# Binding the strand surface of MLP-like protein 31

A helical binder that lies across β-strands has to solve a problem of both shape and chemistry. Nonpolar side chains must fit the surface closely enough to exclude water, while polar groups that lose their water need new partners. The site studied here, on MLP-like protein 31 from Beta vulgaris subsp. vulgaris, mixed aliphatic, aromatic and charged residues. All structures and judgments of binding were computed, and none came from experiment.

Target sequence: MGVLGKMEVDIDIKTSGDKYFRLWANKPYHVVDILPHKYQCCELLEGKFGQPGSILLWIYTLADGKMRYAKTIIDIDEENKLVSFKVLGGSVLEEYKSFTVITQVLTKGTMTTAKWVVEFERFNDYGPYPKDYMDFFIGVTRDIDAYYLKDH

Starting minibinder, 71 residues: MKVFKRFGNDSRELKIFLKFLKEVAEGDADDEEIKVLLSMLEKLKEEAEADDEMREMVIEAIKEVREKMDD

Computed backbone of the complex, before any changes:
């Protein structure tokens, strides 16, 4: 019934890949401090921070200024420096049948890259592609990079 | 609690945030989500002790969110 789709982007960052990965994997709530206009809440519903299978409650604001929420289950792949957030409920499931966001740190030579992947299922062929979410993650990544570069 | 640092002394942004929390509690949020929201609001209330207007706004939001809990 649903229409599967995928969007992805690679963003070069100057911040340490390990520092970037550790933020999302172990201390995602810090994005509320770093980016308060984009993220308003990251709270633990089940499990503990840093533990795969934990469930987090997010409140966030996209570029349209509209606040949204999502309940997500986190998975953490240390070997591949990959963190995934599968949406279990919230605002995004009003527009998508399923929605998973993945970020991964990749190294190419001396460059560190933050990859974002959105895997989604539209209700039909006329449903929206999640460009607003992809644009959000691009902005988030650049803001995190800028934040860490000021602190050194 | 870090939430209050996001709003500074701008009561308009706090009003928008509190209105959103009430909408979440009125919607499909389950009891565990509402409990987390209430815990966050209690911390915000403590952070607003020096600002009577903001503190009263948070107190009212706590009452409204609590009324939406199923138990």
């Amino acid at each position: 019934m649903g229409v599967l789709g995928k969007m992805e982007v690679d963003i070069d960052i100057k911040t340490s890949g390990d520092k970037y990965f550790r933020l999302w994997a172990n201390k995602p709530y810090h994005v509320v401090d770093i980016l308060p206009h984009k993220y308003q809440c990251c709270e633990l519903l089940e499990g503990k921070f840093g533990q795969p299978g934990s469930i987090l409650l997010w409140i966030y604001t996209l570029a349209d200024g509209k606040m949204r929420y999502a309940k997500t289950i986190i998975d953490i792949d240390e070997e591949n420096k990959l963190v995934s957030f599968k949406v279990l409920g919230g605002s995004v499931l009003e527009e998508y049948k399923s929605f998973t966001v993945i970020t991964q740190v990749l190294t190419k030579g001396t460059m560190t890259t933050a990859k974002w992947v959105v895997e989604f299922e539209r209700f039909n062929d006329y449903g929206p592609y999640p460009k607003d979410y992809m644009d959000f993650f691009i902005g988030v990544t650049r803001d995190i990079d800028a934040y860490y570069l000021k602190d050194h | 609690m870090k939430v209050f640092k996001r709003f500074g002394n701008d009561s308009r942004e706090l009003k928008i945030f509190l209105k959103f929390l009430k909408e979440v509690a009125e919607g499909d949020a389950d009891d565990e989500e509402i409990k987390v929201l209430l815990s966050m609001l209690e911390k915000l209330k403590e952070e607003a002790e020096a600002d009577d207007e903001m503190r009263e706004m948070v107190i009212e939001a706590i009452k409204e969110v609590r009324e939406k809990m199923d138990d």

In the starting model, helix 2 of the binder set F17, F20 and V24 against a target patch formed by Q40, I59, M67, R68 and Y69. Helix 3 brought E33, V36, L37 and M40 against the target's C41, E43, L45 and L57. The binder's D30 and E33 formed salt bridges with target K71, while K2 and R6 of helix 1 met target D33 and P36.

A script chose the substitutions. Each candidate was built from the reference, meaning the best design so far, and compared with it. Only a candidate that improved on the reference was carried forward.

## Helix 2 and the M67 and Y69 patch

The first candidate combined I to L at position 16 with L to R at position 21, for a large predicted loss. The original side chains had only grazed target M67 and I59, respectively, yet the candidate could not be placed with confidence. A charged arginine beside nonpolar I59 was a plausible cause, although the two substitutions were not separated.

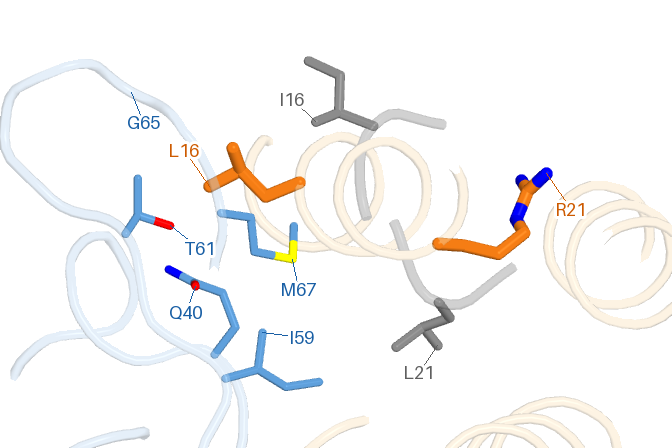
Binder substitutions I16L and L21R near target I59 and M67, with old side chains in gray, new ones in orange and target residues in blue. Throughout, dashed lines are the polar contacts of just the one model drawn; the discussion ignores those that don't recur across predictions.

Changing V to E at position 24 and A to V at position 29 also brought a large predicted loss. Binder V24 had rested on target Y69, which A29 in the following loop just reached. No reliable pose remained, perhaps because a carboxylate suited the aromatic ring poorly or because valine crowded the loop.

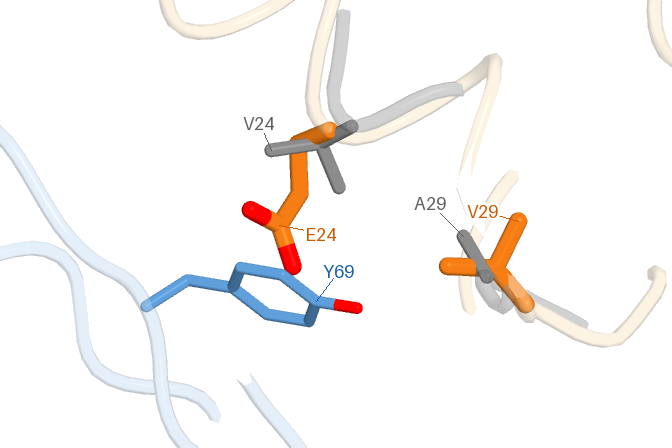
V24E and A29V beside target Y69, superposed on the reference pose.

K to R at position 2, together with F to V at position 20, gave a predicted gain. Binder K2 had touched target D33, whereas R2 found no lasting partner. V20 retained the phenylalanine's contacts with target I59, M67 and Y69 but no longer reached R68. Elsewhere, binder I16 settled against M67, F17 against C41 and L21 against I59, while D30 lost its salt bridge to K71. The smaller side chain may have let helix 2 sit closer, though it was not tested alone. This candidate became the reference.

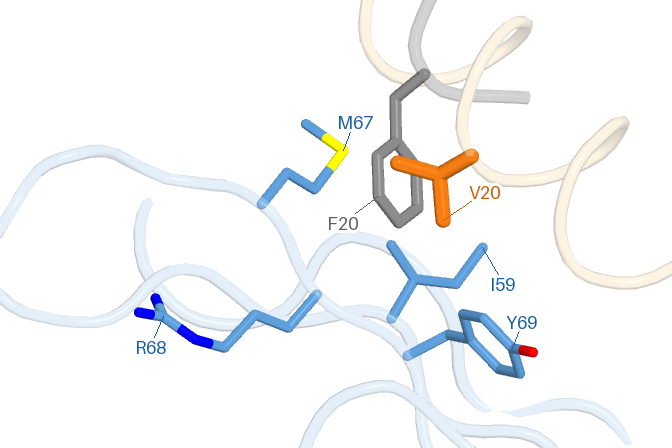
F20V among target I59, M67, R68 and Y69.

## Helix 3 and the flanks of the interface

A large predicted loss followed E to D at position 23 and V to I at position 36. Binder E23 had been at the fringe of target Y69, and V36 had lain against target L45. Both changes were conservative, but the binding mode became uncertain. Isoleucine may have been too large, or aspartate may have weakened helix 2; the contacts did not settle the matter.

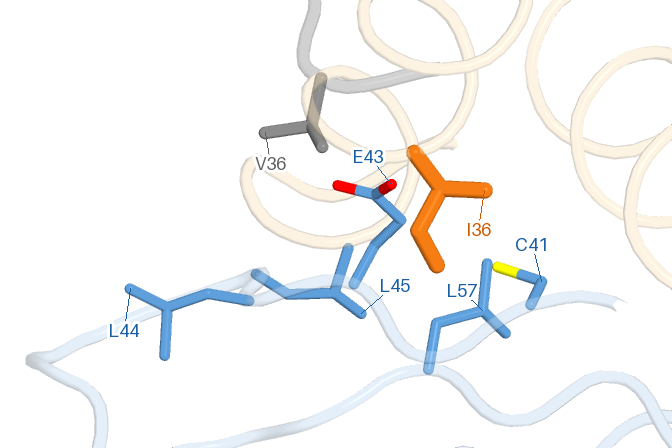
V36I near target E43, L45 and L57, superposed on the reference pose.

The next candidate carried E to A at position 33 and L to R at position 37, and the predicted loss was large. Binder E33 had leaned on target L45 and paired with K71, despite the nearby negative charge of target E46. Alanine could not form that salt bridge, and arginine introduced a charge where L37 had lightly touched target L57. Either could explain the lack of a dependable pose.

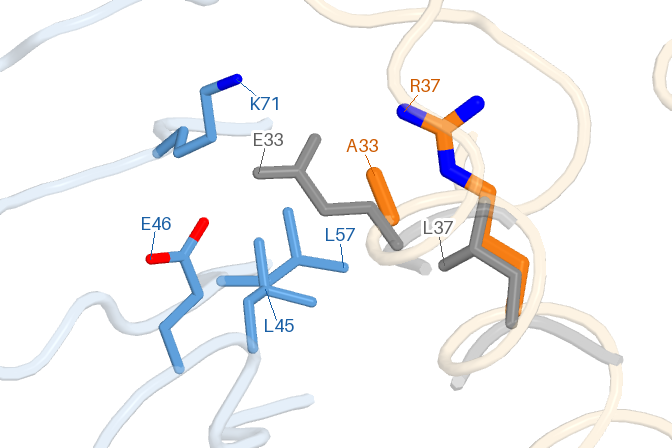
E33A and L37R with target L45, E46, L57 and K71, superposed on the reference pose.

R to Y at position 2 with E to G at position 33 produced a large predicted loss as well. Binder R2 had held no persistent contact, so suspicion fell mainly on glycine, which removed the side chain serving target L45 and K71 and tends to destabilize helices. The resulting complex was poorly defined.

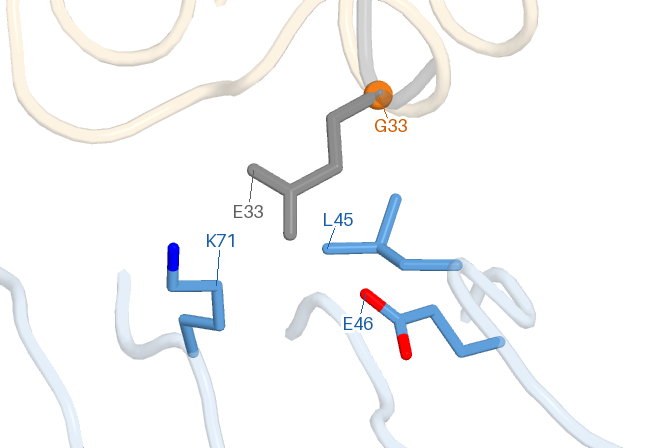
E33G opposite target L45, E46 and K71, superposed on the reference pose.

Pairing R to Q at position 6 with V to W at position 20 led to a large predicted loss. In the reference, binder R6 lay against target V32 and Q40 and hydrogen-bonded to the Q40 backbone. Glutamine may have been too short to do so, and tryptophan may have overfilled the space beside target I59, M67 and Y69. The model offered no trustworthy arrangement in which to check either idea.

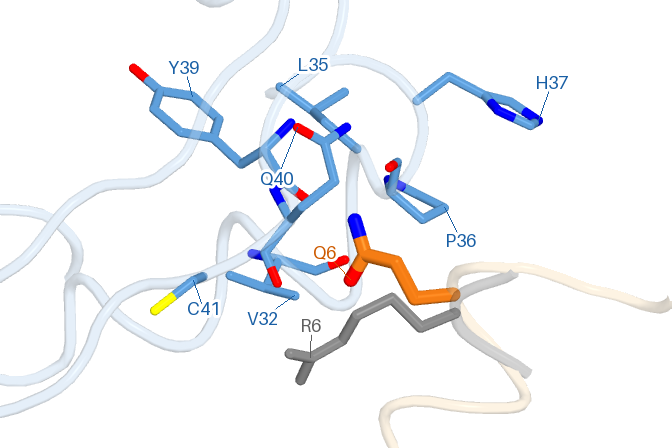
R6Q near target V32, P36 and Q40, superposed on the reference pose.

## Contacts across helices 2 and 3

F to E at position 17 and E to I at position 33 resulted in a predicted loss. The binder adopted a different pose. Whereas F17 had spanned target Q40, C41, I59 and M67, E17 kept only M67. Binder I33 touched target E43 and L45 but could not pair with K71. An aromatic contact and a salt bridge had thus been given up together, and both probably mattered.

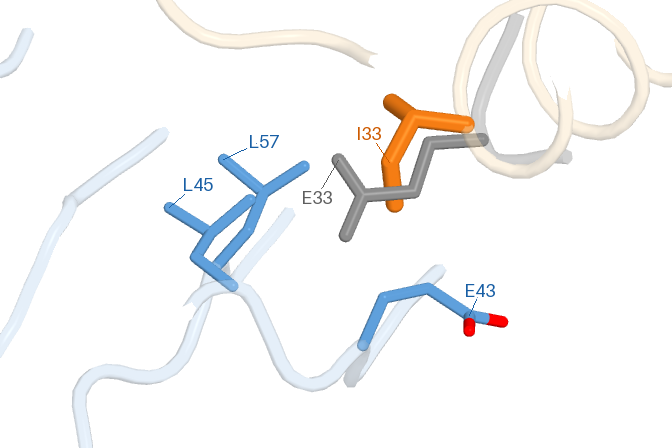
E33I near target E43, L45 and L57, with the old binder superposed on the new pose.

With L to H at position 21 and E to Q at position 33, the predicted loss was large. Histidine put a polar ring where binder L21 had contacted target I59. Glutamine preserved the shape of E33 but lacked the charge that complemented target K71. No convincing pose emerged, suggesting that nonpolar character at the first position, charge at the second, or both were needed.

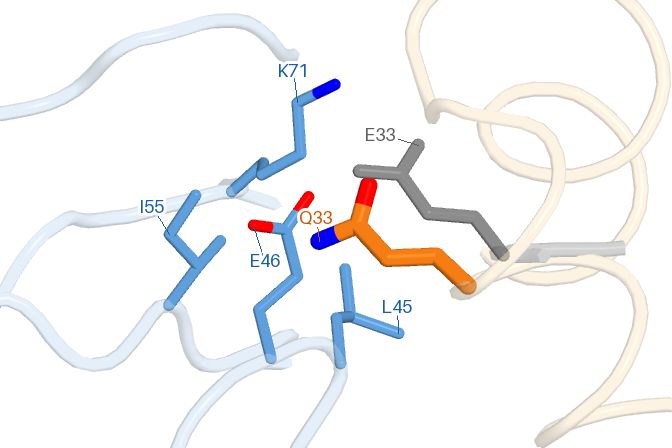
E33Q with target L45, E46, I55 and K71, superposed on the reference pose.

Substituting R to A at position 6 and E to K at position 33 gave a predicted loss. The binder again shifted. A6 lay against target G89 and made a backbone hydrogen bond to K71, replacing the contacts of R6 with V32 and Q40. Binder K33 had left target L45 and K71 and only brushed H37 and M67. The new contacts evidently did not repay the old ones.

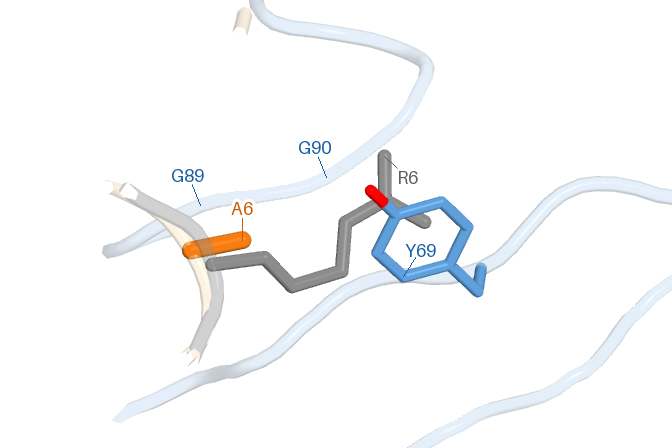
R6A near target Y69, G89 and G90, with the old binder superposed on the new pose.

F to N at position 17, made alone, caused a large predicted loss. The phenyl ring had covered target Q40, C41, I59 and M67, and with a small polar amide in its place the binder had no well-defined position. This result isolated the importance of F17, most likely as a broad nonpolar surface.

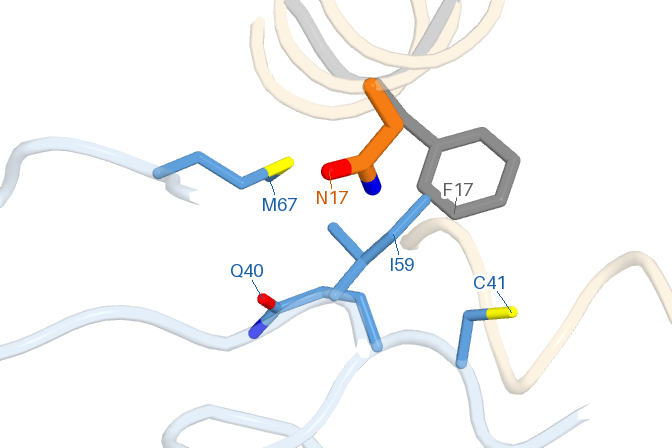
F17N among target Q40, C41, I59 and M67, superposed on the reference pose.

The candidate bearing V to A at position 24 and E to K at position 33 showed a large predicted loss. Alanine offered less surface to target L57 and Y69, both contacted by binder V24 in the reference, and lysine would have faced the like charge of target K71. Either change may have contributed to the uncertain placement.

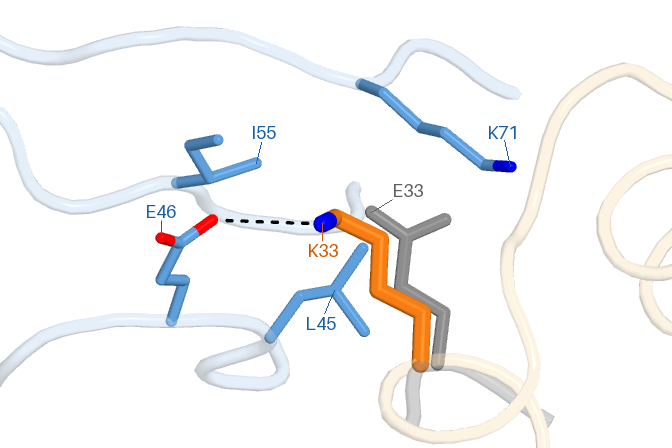
E33K near target L45, E46, I55 and K71.

Another large predicted loss came from F to H at position 17 with E to V at position 33. Histidine kept a ring for the target patch around I59 and M67, but a smaller and more polar one. Valine might have touched target L45 but offered K71 no charge. Together they yielded no credible pose.

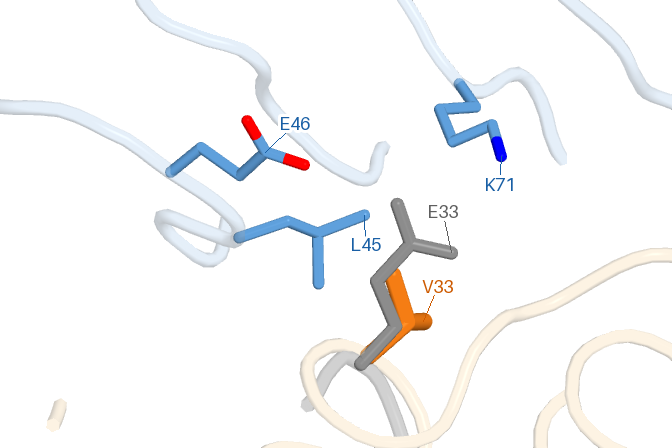
E33V with target L45, E46 and K71, superposed on the reference pose.

## The surface around L45 and K71

The single substitution V to W at position 36 incurred a large predicted loss. Valine had fitted against target L45, whereas the tryptophan candidate could not be reliably positioned. Since both residues are hydrophobic, size was the likelier problem, in keeping with the earlier result involving isoleucine.

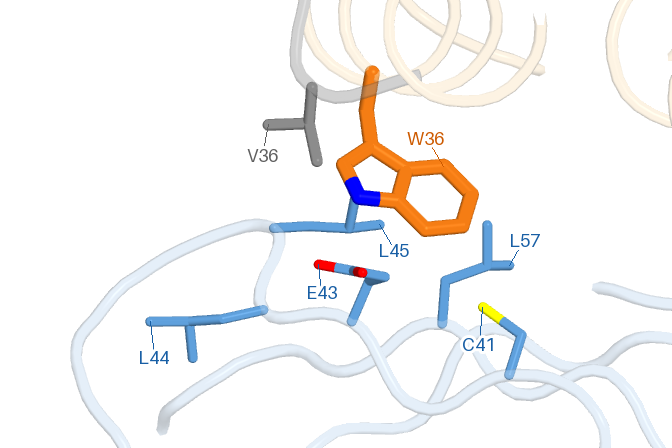
V36W near target C41, E43, L44, L45 and L57.

On its own, E to R at position 33 was enough for a large predicted loss. Arginine might in principle have paired with target E46, but it removed the salt bridge to K71, and the pose became indeterminate. Taken with the other replacements of binder E33, this suggested that pairing with K71 outweighed any repulsion from E46.

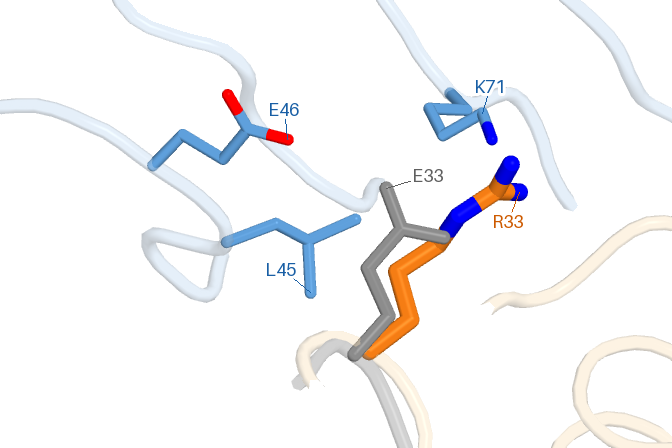
E33R facing target L45, E46 and K71, superposed on the reference pose.

## The two ends of helix 2

I to Q at position 16 delivered a large predicted gain. Isoleucine had simply rested on target M67. Glutamine maintained that contact and added a hydrogen bond to the M67 backbone, which the side chains of isoleucine and leucine cannot form. This directional bond probably helped fix helix 2 against the strand. The candidate became the reference.

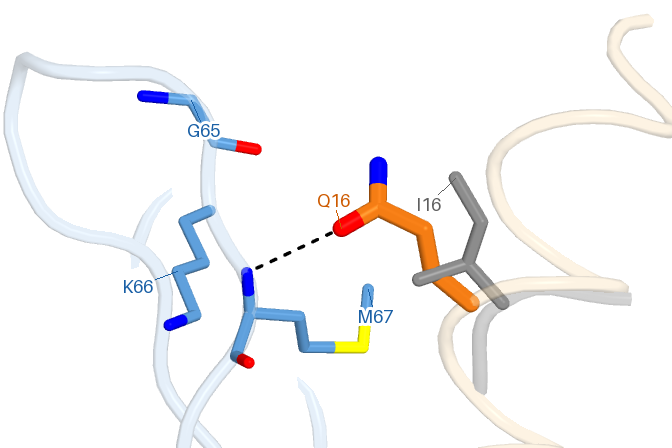
I16Q beside target G65, K66 and M67.

G to N at position 27 and E to Q at position 32 yielded a predicted gain. Neither original residue had contacted the target consistently; N27 only skimmed target Y69, and Q32 still had no regular partner. The notable change was at the binder's loop residue D28, which now lay against Y69, hydrogen-bonded to it and made a backbone hydrogen bond to target K71. The benefit therefore appeared indirect, perhaps through a repositioned loop, and could not be assigned to either substitution. Both were retained.

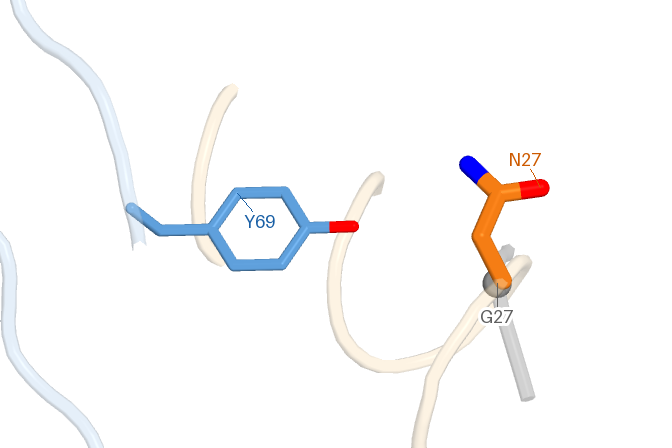
G27N beside target Y69.

## What the target favored

That last candidate was the best overall. It carried K2R, I16Q, F20V, G27N and E32Q, had a confidently modelled interface, and represented a large predicted gain over the start.

Final sequence: MRVFKRFGNDSRELKQFLKVLKEVAENDADDQEIKVLLSMLEKLKEEAEADDEMREMVIEAIKEVREKMDD

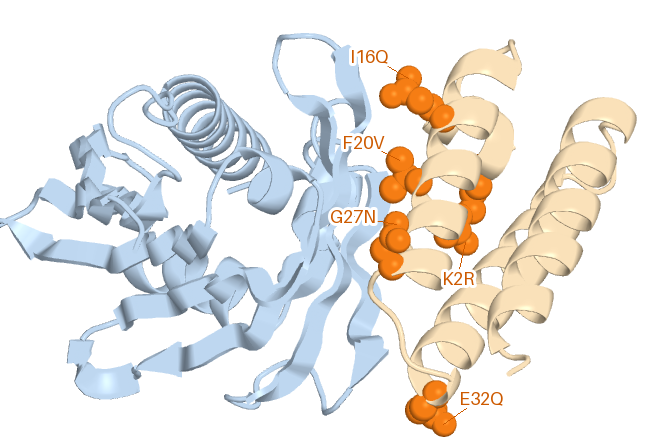
The final complex, with the target in pale blue, the binder in pale orange and side chains that differ from the start as orange spheres.

The predictions favored a nonpolar face on helix 2, with a large aromatic at binder position 17 over target Q40, C41, I59 and M67. They were consistent with compact valines at positions 20 and 24 toward target Y69 and with leucine at 21 against I59, although these preferences came only from paired substitutions. On helix 3, they favored a small hydrophobic residue at 36 against target L45.

Around this core, the models favored polar groups with specific partners: binder Q16 for the backbone of target M67, binder E33 for target K71, and a loop that presented D28 to target Y69 and K71. They argued against polar replacements of F17, added bulk at 36 and probably at 20, charge at 21 or 24, and the removal or reversal of the negative charge at 33.